Nanobody mutants against RecO

The target is the DNA repair protein RecO from Pseudomonadota: MQHSLGYILRTRPYSDANVIVDLFSKQAGRITCMARPAKLRGKVQKGHLQPFRILQVELQGRGEMLRLSQTDERFRHRIPVANLLYGLYLNELILRLIPQNTSLDAMYRYYQDALQLLVESDEPMLVAMRFELALMDGLGHTLNLWNDDHNGSELIAGQRYLYSAGSGVLPYDANQPQPAGVLVSSDLLIAMREPAEMTMSDLQQQRQFLDKFWLQLVSKPFNSRKLLSF

The starting binder, a nanobody numbered sequentially along its chain, is: QVQLQESGGGLVQAGGSLRLSCAASGYIPGFSIMGWYRQAPGKEREFVAAITRFGHTFYADSVKGRFTISRDNAKNTVYLQMNSLKPEDTAVYYCAARSLLRLRLQYWGQGTQVTVSS

Folding the sequences together gives this model.
Amino acid sequence: MQHSLGYILRTRPYSDANVIVDLFSKQAGRITCMARPAKLRGKVQKGHLQPFRILQVELQGRGEMLRLSQTDERFRHRIPVANLLYGLYLNELILRLIPQNTSLDAMYRYYQDALQLLVESDEPMLVAMRFELALMDGLGHTLNLWNDDHNGSELIAGQRYLYSAGSGVLPYDANQPQPAGVLVSSDLLIAMREPAEMTMSDLQQQRQFLDKFWLQLVSKPFNSRKLLSF
Amino acid sequence: QVQLQESGGGLVQAGGSLRLSCAASGYIPGFSIMGWYRQAPGKEREFVAAITRFGHTFYADSVKGRFTISRDNAKNTVYLQMNSLKPEDTAVYYCAARSLLRLRLQYWGQGTQVTVSS
């Protein structure tokens, strides 16, 4: 029997009575479990299996498929309707990018903070983009804003660099062989040193970079991303 | 509510070493990048080094190879090990922390003087 705090990221039907539940647990990270929700009364209520709520949960069983045996709602992020799709995008990022049974305590806290910002924000795409940068760092794919990662040379303004997963920010020469990666301008990387001063053009370039970067890591685009505009 | 407290500054001979520390007094909402800036008399504040929550580091060219930034997340503390110090490293060193998610949340320490004599 395991007790944890966590969020529902997604539910999927499994049978007439059962659902598959994807949790983001503070203690156990991202996990998949089975639930048999009850409509009115019971240890797992159907109304608790909603995203953007902090639940205290109880998990039972052994092996690869745990059973969700109890839920208790502790807090609810009241995200405005206009921002709900951004919350679902954050959920898909976690589902697609964080491995199962991996505890990233800092990412749990960042997710919680990002959801609360979505309650308040008139700029939900910026909240999402900043969460994506934190996720990149947590996965080991940090952007170097001051130096290239090849020989440590200072970034030269007005030039293009190649960001390669596993290698970082590399000098780019179109006439030379290079690994797979995403082109990024040094002007964007330099602008990111002062994120509060970034122009709309800088932010649009950052959005494009993030979209291209994620496509190199995943086998198919994020469904929720297609529903968002920037 | 969050306060940054620097320590470890002082007077040192050229070629010597100092270790600066910066302790944060609370949780910084969102994702924080912590680092060091410095300001010499009559000059603008300049970047020295930064470290992410997950340990990725960045350095100004002028200090690369001589300074090492590190972080103890359990103590909420960032360190700057300064080796092979030169007179041009003389400055007030400021600790900074920035929230990645809440860009307007930016915290600065009071600064600590580092003086490198010939």

All structures and binding effects here are computed predictions, not measurements.

1. Problem: Binder Leu100, in CDR3, rests against target Leu133. What happens to predicted affinity when L100Y is introduced? Solution: It falls. The mutant has no reliable pose, so contacts cannot explain why. The starting design remains the reference.

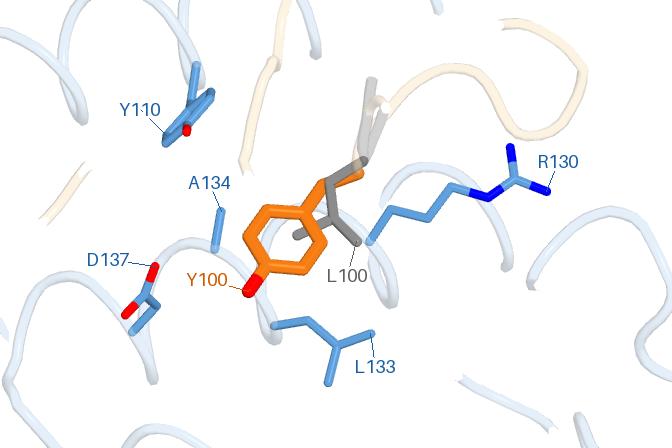
L100Y near target Tyr110, Leu133 and Asp137, with the old side chain gray, the new one orange and target residues blue. Dashes in these pictures mark polar contacts in a single prediction; the discussion ignores those that don't recur across predictions.

2. Problem: Binder Gly30 (CDR1) makes a backbone hydrogen bond to target Asp113, Leu100 touches target Leu133, and binder Ser99 and Gln106 (CDR3) lack steady partners. Does G30V+S99N+L100Y+Q106R reduce predicted affinity? Solution: No, it raises it greatly, and this mutant becomes the reference. Val30 lies against target Arg109 and Tyr110, Asn99 grazes the surface, and Arg106 forms a salt bridge with target Glu194. Tyr100 meets target Tyr110 and Ala134 and hydrogen-bonds to Asp137. Binder Ser32 gains a hydrogen bond to target Tyr110, while binder Tyr27 and Phe31 lose contacts. Since L100Y alone was unfavorable, any benefit from it apparently depends on its companions.

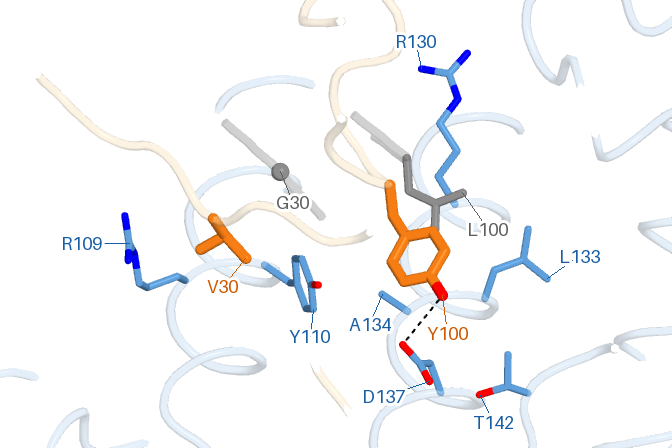
L100Y and G30V near target Arg109, Tyr110, Ala134 and Asp137.

3. Problem: In CDR2, binder Phe54 covers target Ala106, Tyr110, Asp137 and Gly138, Thr57 brushes target Asn144, and Phe58 meets target Thr142, Asn144 and Trp146. Binder Arg98 (CDR3) hydrogen-bonds to the backbone of target Arg193 and touches Pro195. How is predicted binding affected by F54Y+T57D+F58Y+R98K? Solution: Negatively; the reference stays. Tyr54 trades target Ala106 and Tyr110 for Asp105, Asp57 finds no partner, Tyr58 leaves target Thr142, and Lys98 loses the hydrogen bond. Any of these could contribute.

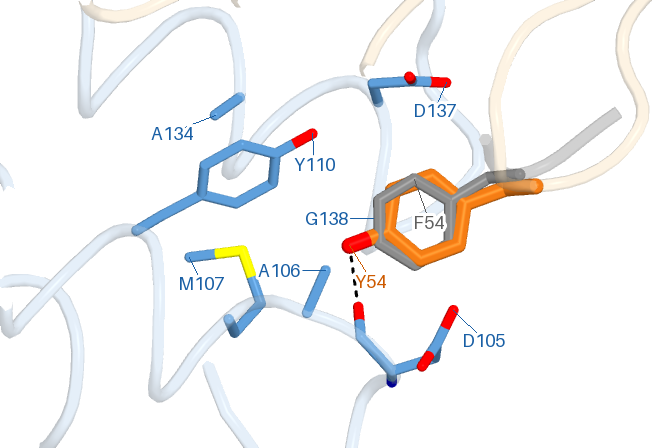
F54Y near target Asp105, Ala106, Tyr110 and Asp137.

4. Problem: Binder Leu103 (CDR3) touches target Arg130, Pro195 and Ala196. Rank L103W against the reference: which is predicted to bind more strongly? Solution: Neither; they look equivalent, and the reference stays. Trp103 keeps target Arg130 and Pro195 but loses Ala196, suggesting that this site tolerates bulk without rewarding it.

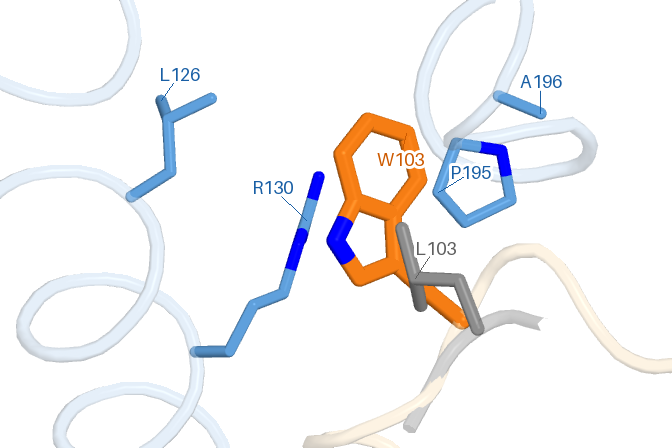
L103W near target Arg130, Pro195 and Ala196.

5. Problem: Binder Val30 and Ser32 (CDR1) contact target Tyr110, which binder Asn99 skims. Binder Leu101 sits among target Tyr110, Asp113, Ala114, Leu117, Arg130 and Phe131. Does V30E+S32V+N99R+L101S tend to improve or spoil predicted binding? Solution: It spoils it badly, so the reference stands. No dependable pose emerges. Losing leucine's nonpolar bulk and Ser32's hydrogen-bonding hydroxyl are plausible but unseparated causes.

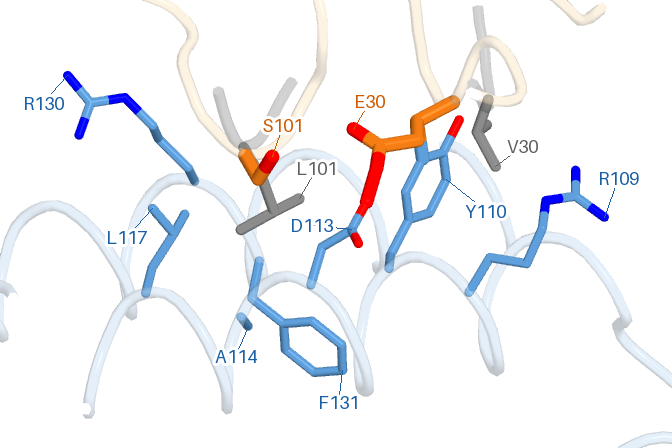
L101S and V30E near target Arg109, Tyr110, Leu117 and Phe131.

6. Problem: Binder Phe54 and Tyr100 both contact target Tyr110 and Asp137, binder Phe58 reaches target Thr142, and binder Leu103 touches target Pro195. What happens to predicted affinity with F54Y+F58Y+Y100T+L103W? Solution: It falls, and the reference stays. Tyr58 gains a hydrogen bond to target Leu143's backbone, and Trp103 reaches target Met198 and Leu203. However, Tyr54 retains only target Asp137 and Gly138, Thr100 touches only target Arg130, and binder Ser32 loses its hydrogen bond. Uncovering target Tyr110 probably outweighs the gains.

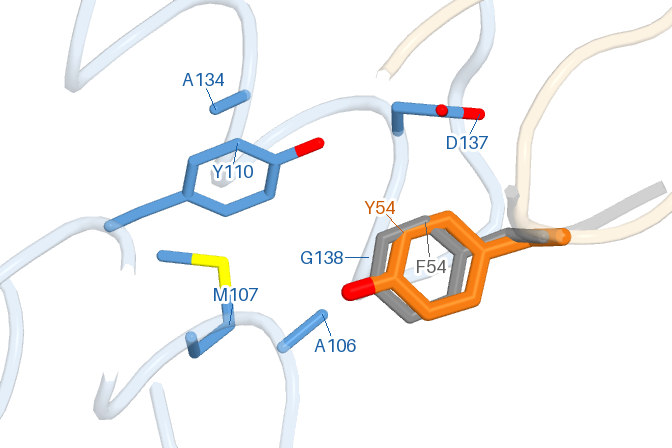
F54Y near target Ala106, Tyr110, Asp137 and Gly138.

7. Problem: Binder Ile28 (CDR1) hydrogen-bonds through its backbone to target Arg109. Binder Arg102 (CDR3) forms a salt bridge with target Asp113 and leans on Leu117. Does I28Q+R102Q reduce predicted affinity? Solution: Yes, it does, and the reference stays. Gln28 preserves the backbone bond, but the shorter, neutral Gln102 has no steady partner, making it the likelier cause.

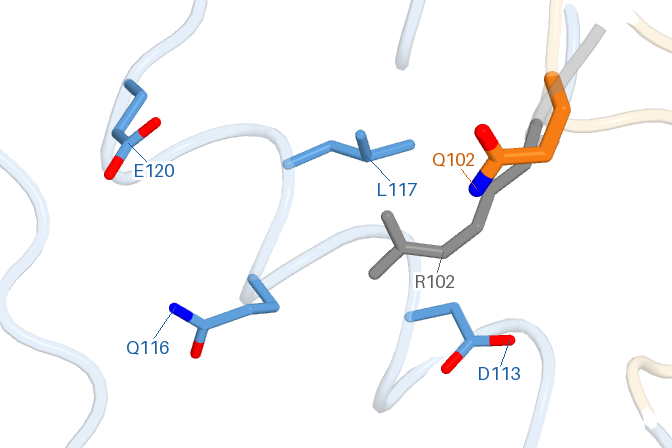
R102Q near target Asp113, Leu117 and Glu120.

8. Problem: Binder Pro29 (CDR1) grazes target Arg109, while binder Phe54 spans target Ala106, Tyr110, Asp137 and Gly138. How is predicted binding affected by P29I+F54L? Solution: Very negatively; the reference stays. The model finds no trustworthy pose. Leucine may be a poor substitute for the flat ring, though losing proline's rigidity could also matter.

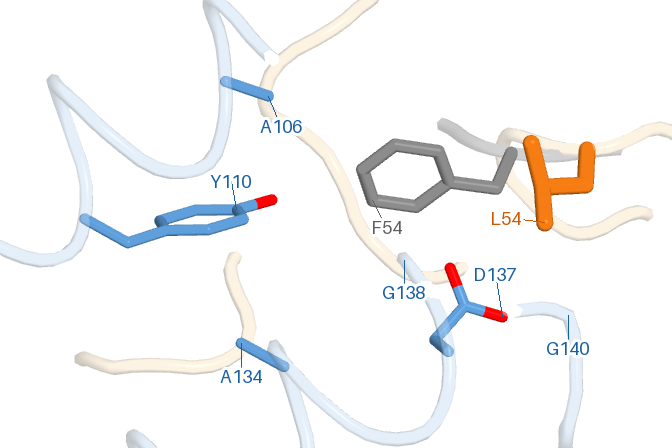
F54L near target Ala106, Tyr110, Asp137 and Gly138.

9. Problem: Binder His56 (CDR2) touches target Thr142, and binder Tyr100 links target Tyr110, Ala134 and Asp137. Which is predicted to bind more strongly, H56Y+Y100N or the reference? Solution: The reference, by a wide margin. Tyr56 adds contact with target Asn144 and a hydrogen bond to Asp149, but binder Phe58 leaves target Thr142 and Asn100 merely brushes target Arg130. Like threonine, asparagine seems too short to replace Tyr100's ring and hydroxyl.

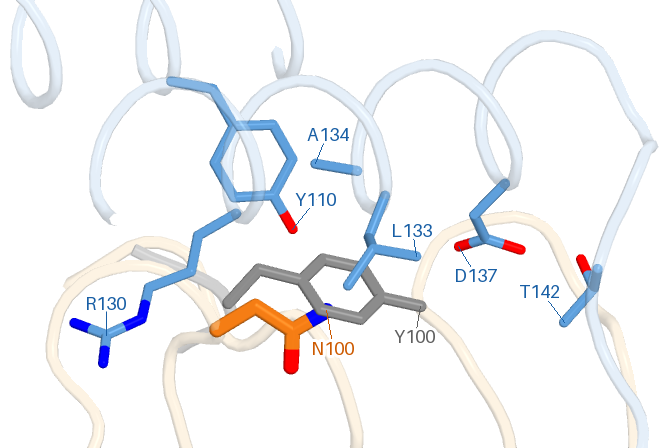
Y100N near target Tyr110, Arg130, Ala134 and Asp137.

10. Problem: Binder Arg53 (CDR2) sits close to target Arg109. Would you expect R53L to improve or spoil binding? Solution: It is predicted to improve it, and this mutant becomes the reference. Leu53 settles against target Ala106. The gain probably comes from replacing repulsion between positive charges with a nonpolar contact.

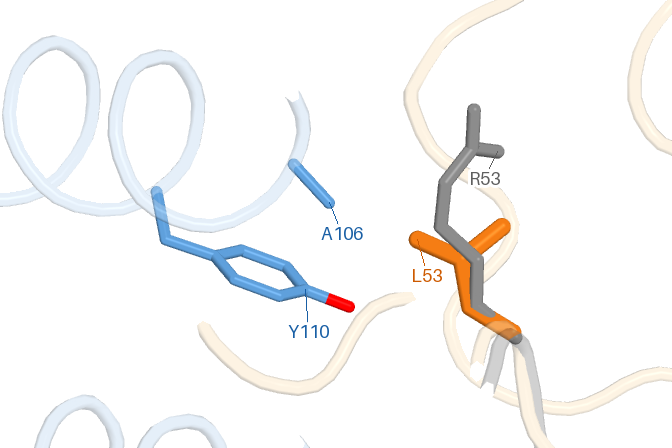
R53L near target Ala106 and Tyr110.

11. Problem: Binder Pro29 skims target Arg109. Binder His56 now hydrogen-bonds to target Asp137 and Thr142 and touches Gly140. What happens to predicted affinity with P29S+H56R? Solution: It falls sharply, and the reference stays. Ser29 meets target Arg109, while Arg56 bonds to target Thr142's backbone and pairs with Asp149, abandoning Asp137 and Gly140. Binder Arg102 also loses its salt bridge to target Asp113. The new ion pair apparently cannot offset these losses, though neither mutation is tested alone.

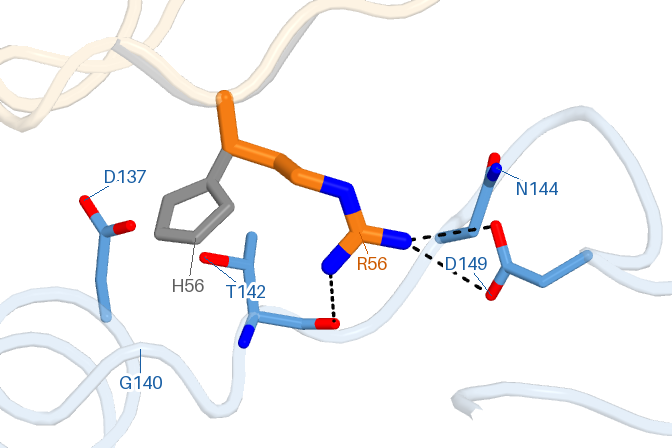
H56R near target Asp137, Gly140, Thr142 and Asp149.

12. Problem: Binder Val30 touches target Arg109 and Tyr110, and binder Arg98 contacts target Pro195 and the backbone of Arg193. Does V30A+R98M reduce predicted affinity? Solution: Yes, greatly; the reference stays. Ala30 keeps only target Arg109. Met98 keeps target Pro195, but its side chain cannot donate a hydrogen bond. Binder Tyr100 also loses its contact with target Tyr110 and its bond to Asp137, so the damage seems to spread beyond the mutated sites.

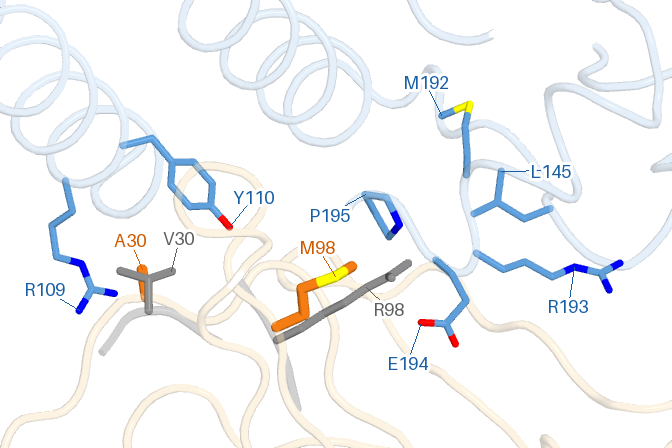
R98M and V30A near target Arg109, Tyr110, Arg193 and Pro195.

13. Problem: Binder Leu101 nestles among target Tyr110, Ala114, Arg130 and Phe131. How is predicted binding affected by L101D? Solution: Negatively, so the reference stays. Asp101 forms a salt bridge with target Arg130 but gives up the other contacts, and the pose shifts, loosening CDR2 from target Gly140 and Thr142. A carboxylate probably suits this largely nonpolar pocket poorly, despite the neighboring arginine.

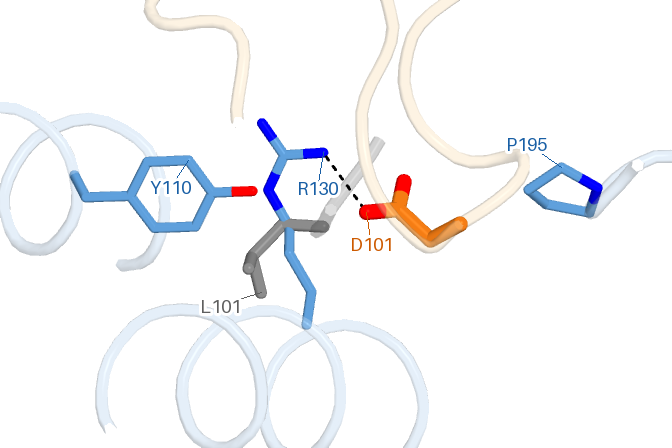
L101D near target Tyr110, Arg130 and Pro195, with the old binder laid onto the new pose.

14. Problem: Binder Leu53 touches target Ala106, and binder Leu103 touches target Arg130, Pro195 and Ala196. Rank L53I+L103T against the reference for predicted binding. Solution: The mutant appears stronger and becomes the reference. Ile53 and Thr103 keep the same partners, so the contacts do not explain the gain. Both branch near the backbone and might steady their loops, but neither can be credited alone.

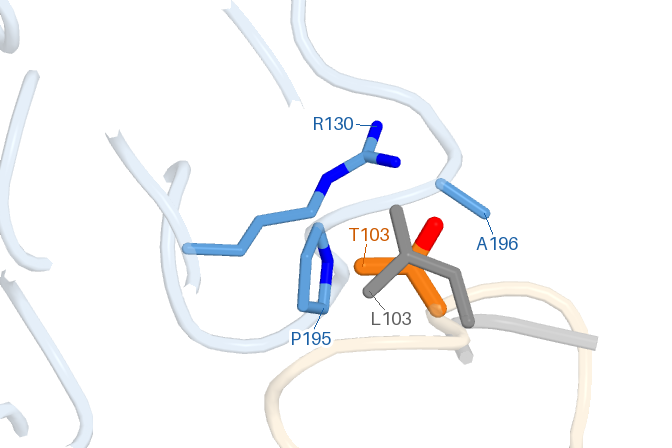
L103T near target Arg130, Pro195 and Ala196.

15. Problem: Binder Phe54 covers target Ala106, Met107, Tyr110, Asp137 and Gly138, while binder Arg102 pairs with target Asp113 and touches Leu117. Does F54Y+R102K tend to improve or spoil predicted binding? Solution: It tends to spoil it; the reference stays. Tyr54 again retains only target Asp137 and Gly138, suggesting that its hydroxyl fits the nonpolar patch poorly. Lys102 just grazes target Asp113, so positive charge alone may not replace arginine's reach and broad tip.

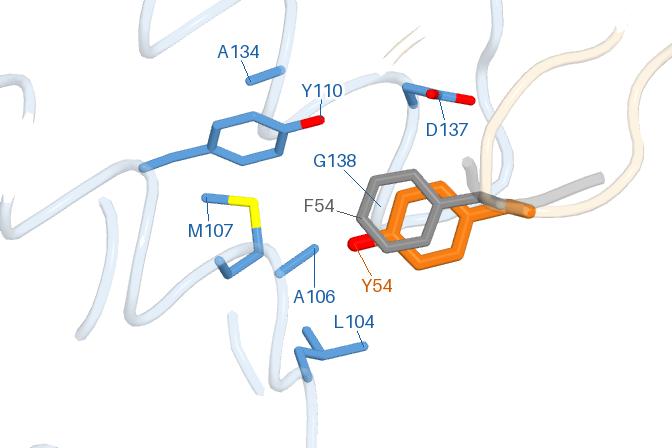
F54Y near target Ala106, Met107, Tyr110 and Asp137.

16. Problem: Binder Pro29 makes only glancing contact with target Arg109. What happens to predicted affinity with P29Y? Solution: It holds steady, and the reference stays. Tyr29 is equally peripheral. This tolerance hints that F54L and H56R drove the earlier losses alongside mutations here, although isoleucine and serine could behave differently from tyrosine.

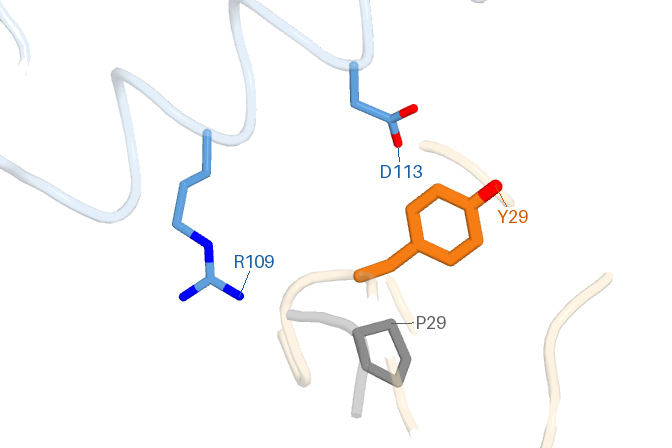
P29Y near target Arg109 and Asp113.

17. Problem: Binder Leu101 is surrounded by target Tyr110, Asp113, Ala114, Leu117, Arg130 and Phe131. Does L101Y reduce predicted affinity? Solution: Yes, sharply, and the reference stays. Tyr101 keeps those neighbors and adds a hydrogen bond to target Tyr110's backbone. Yet binder Ser32 loses its bond to Tyr110, and binder Tyr100 no longer rests against target Asp137. The larger ring probably crowds the pocket and disturbs adjacent contacts.

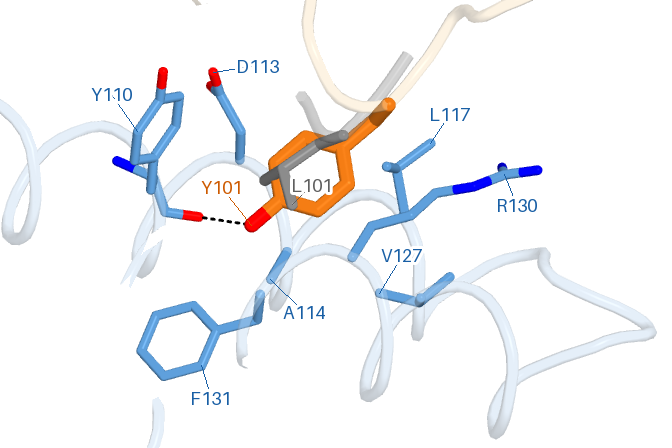
L101Y near target Tyr110, Ala114, Leu117, Arg130 and Phe131.

The best design is mutant 14, carrying G30V+R53I+S99N+L100Y+L103T+Q106R. It has a confidently modelled interface and is predicted to bind far better than the start: QVQLQESGGGLVQAGGSLRLSCAASGYIPVFSIMGWYRQAPGKEREFVAAITIFGHTFYADSVKGRFTISRDNAKNTVYLQMNSLKPEDTAVYYCAARNYLRTRLRYWGQGTQVTVSS

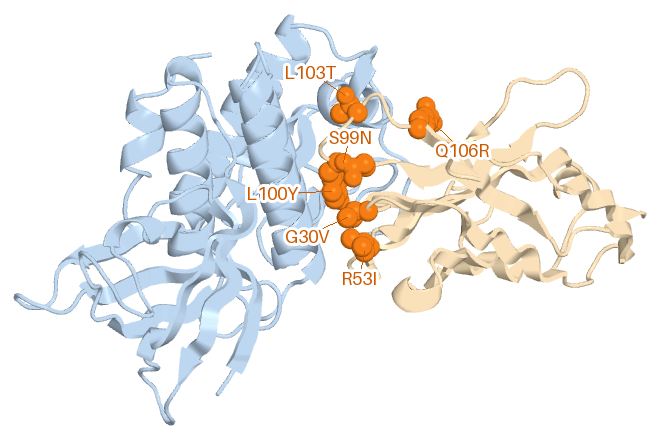
The final complex, with the target pale blue, the binder pale orange and side chains that differ from the start as orange spheres.

The predictions favor a binder that encloses target Tyr110 and Asp137, using Val30, Ser32, Phe54 and Tyr100, with the tyrosine useful only in context. Binder position 101 prefers leucine to either a charge or a large ring, and position 53 prefers a branched nonpolar residue to arginine. These two preferences rest on single mutations; most others are inferred from combinations.

Around this core, the predictions favor binder His56 and Phe58 near target Thr142, and arginines at binder positions 98, 102 and 106, facing the target's Arg193 backbone, Asp113 and Glu194 respectively. Binder positions 29 and 103 allow some variety, with threonine at 103 in the best design. The predictions argue against replacing Phe54, shrinking Tyr100, swapping Arg98 or Arg102 even for lysine, and buying a new polar contact at the cost of an existing close fit.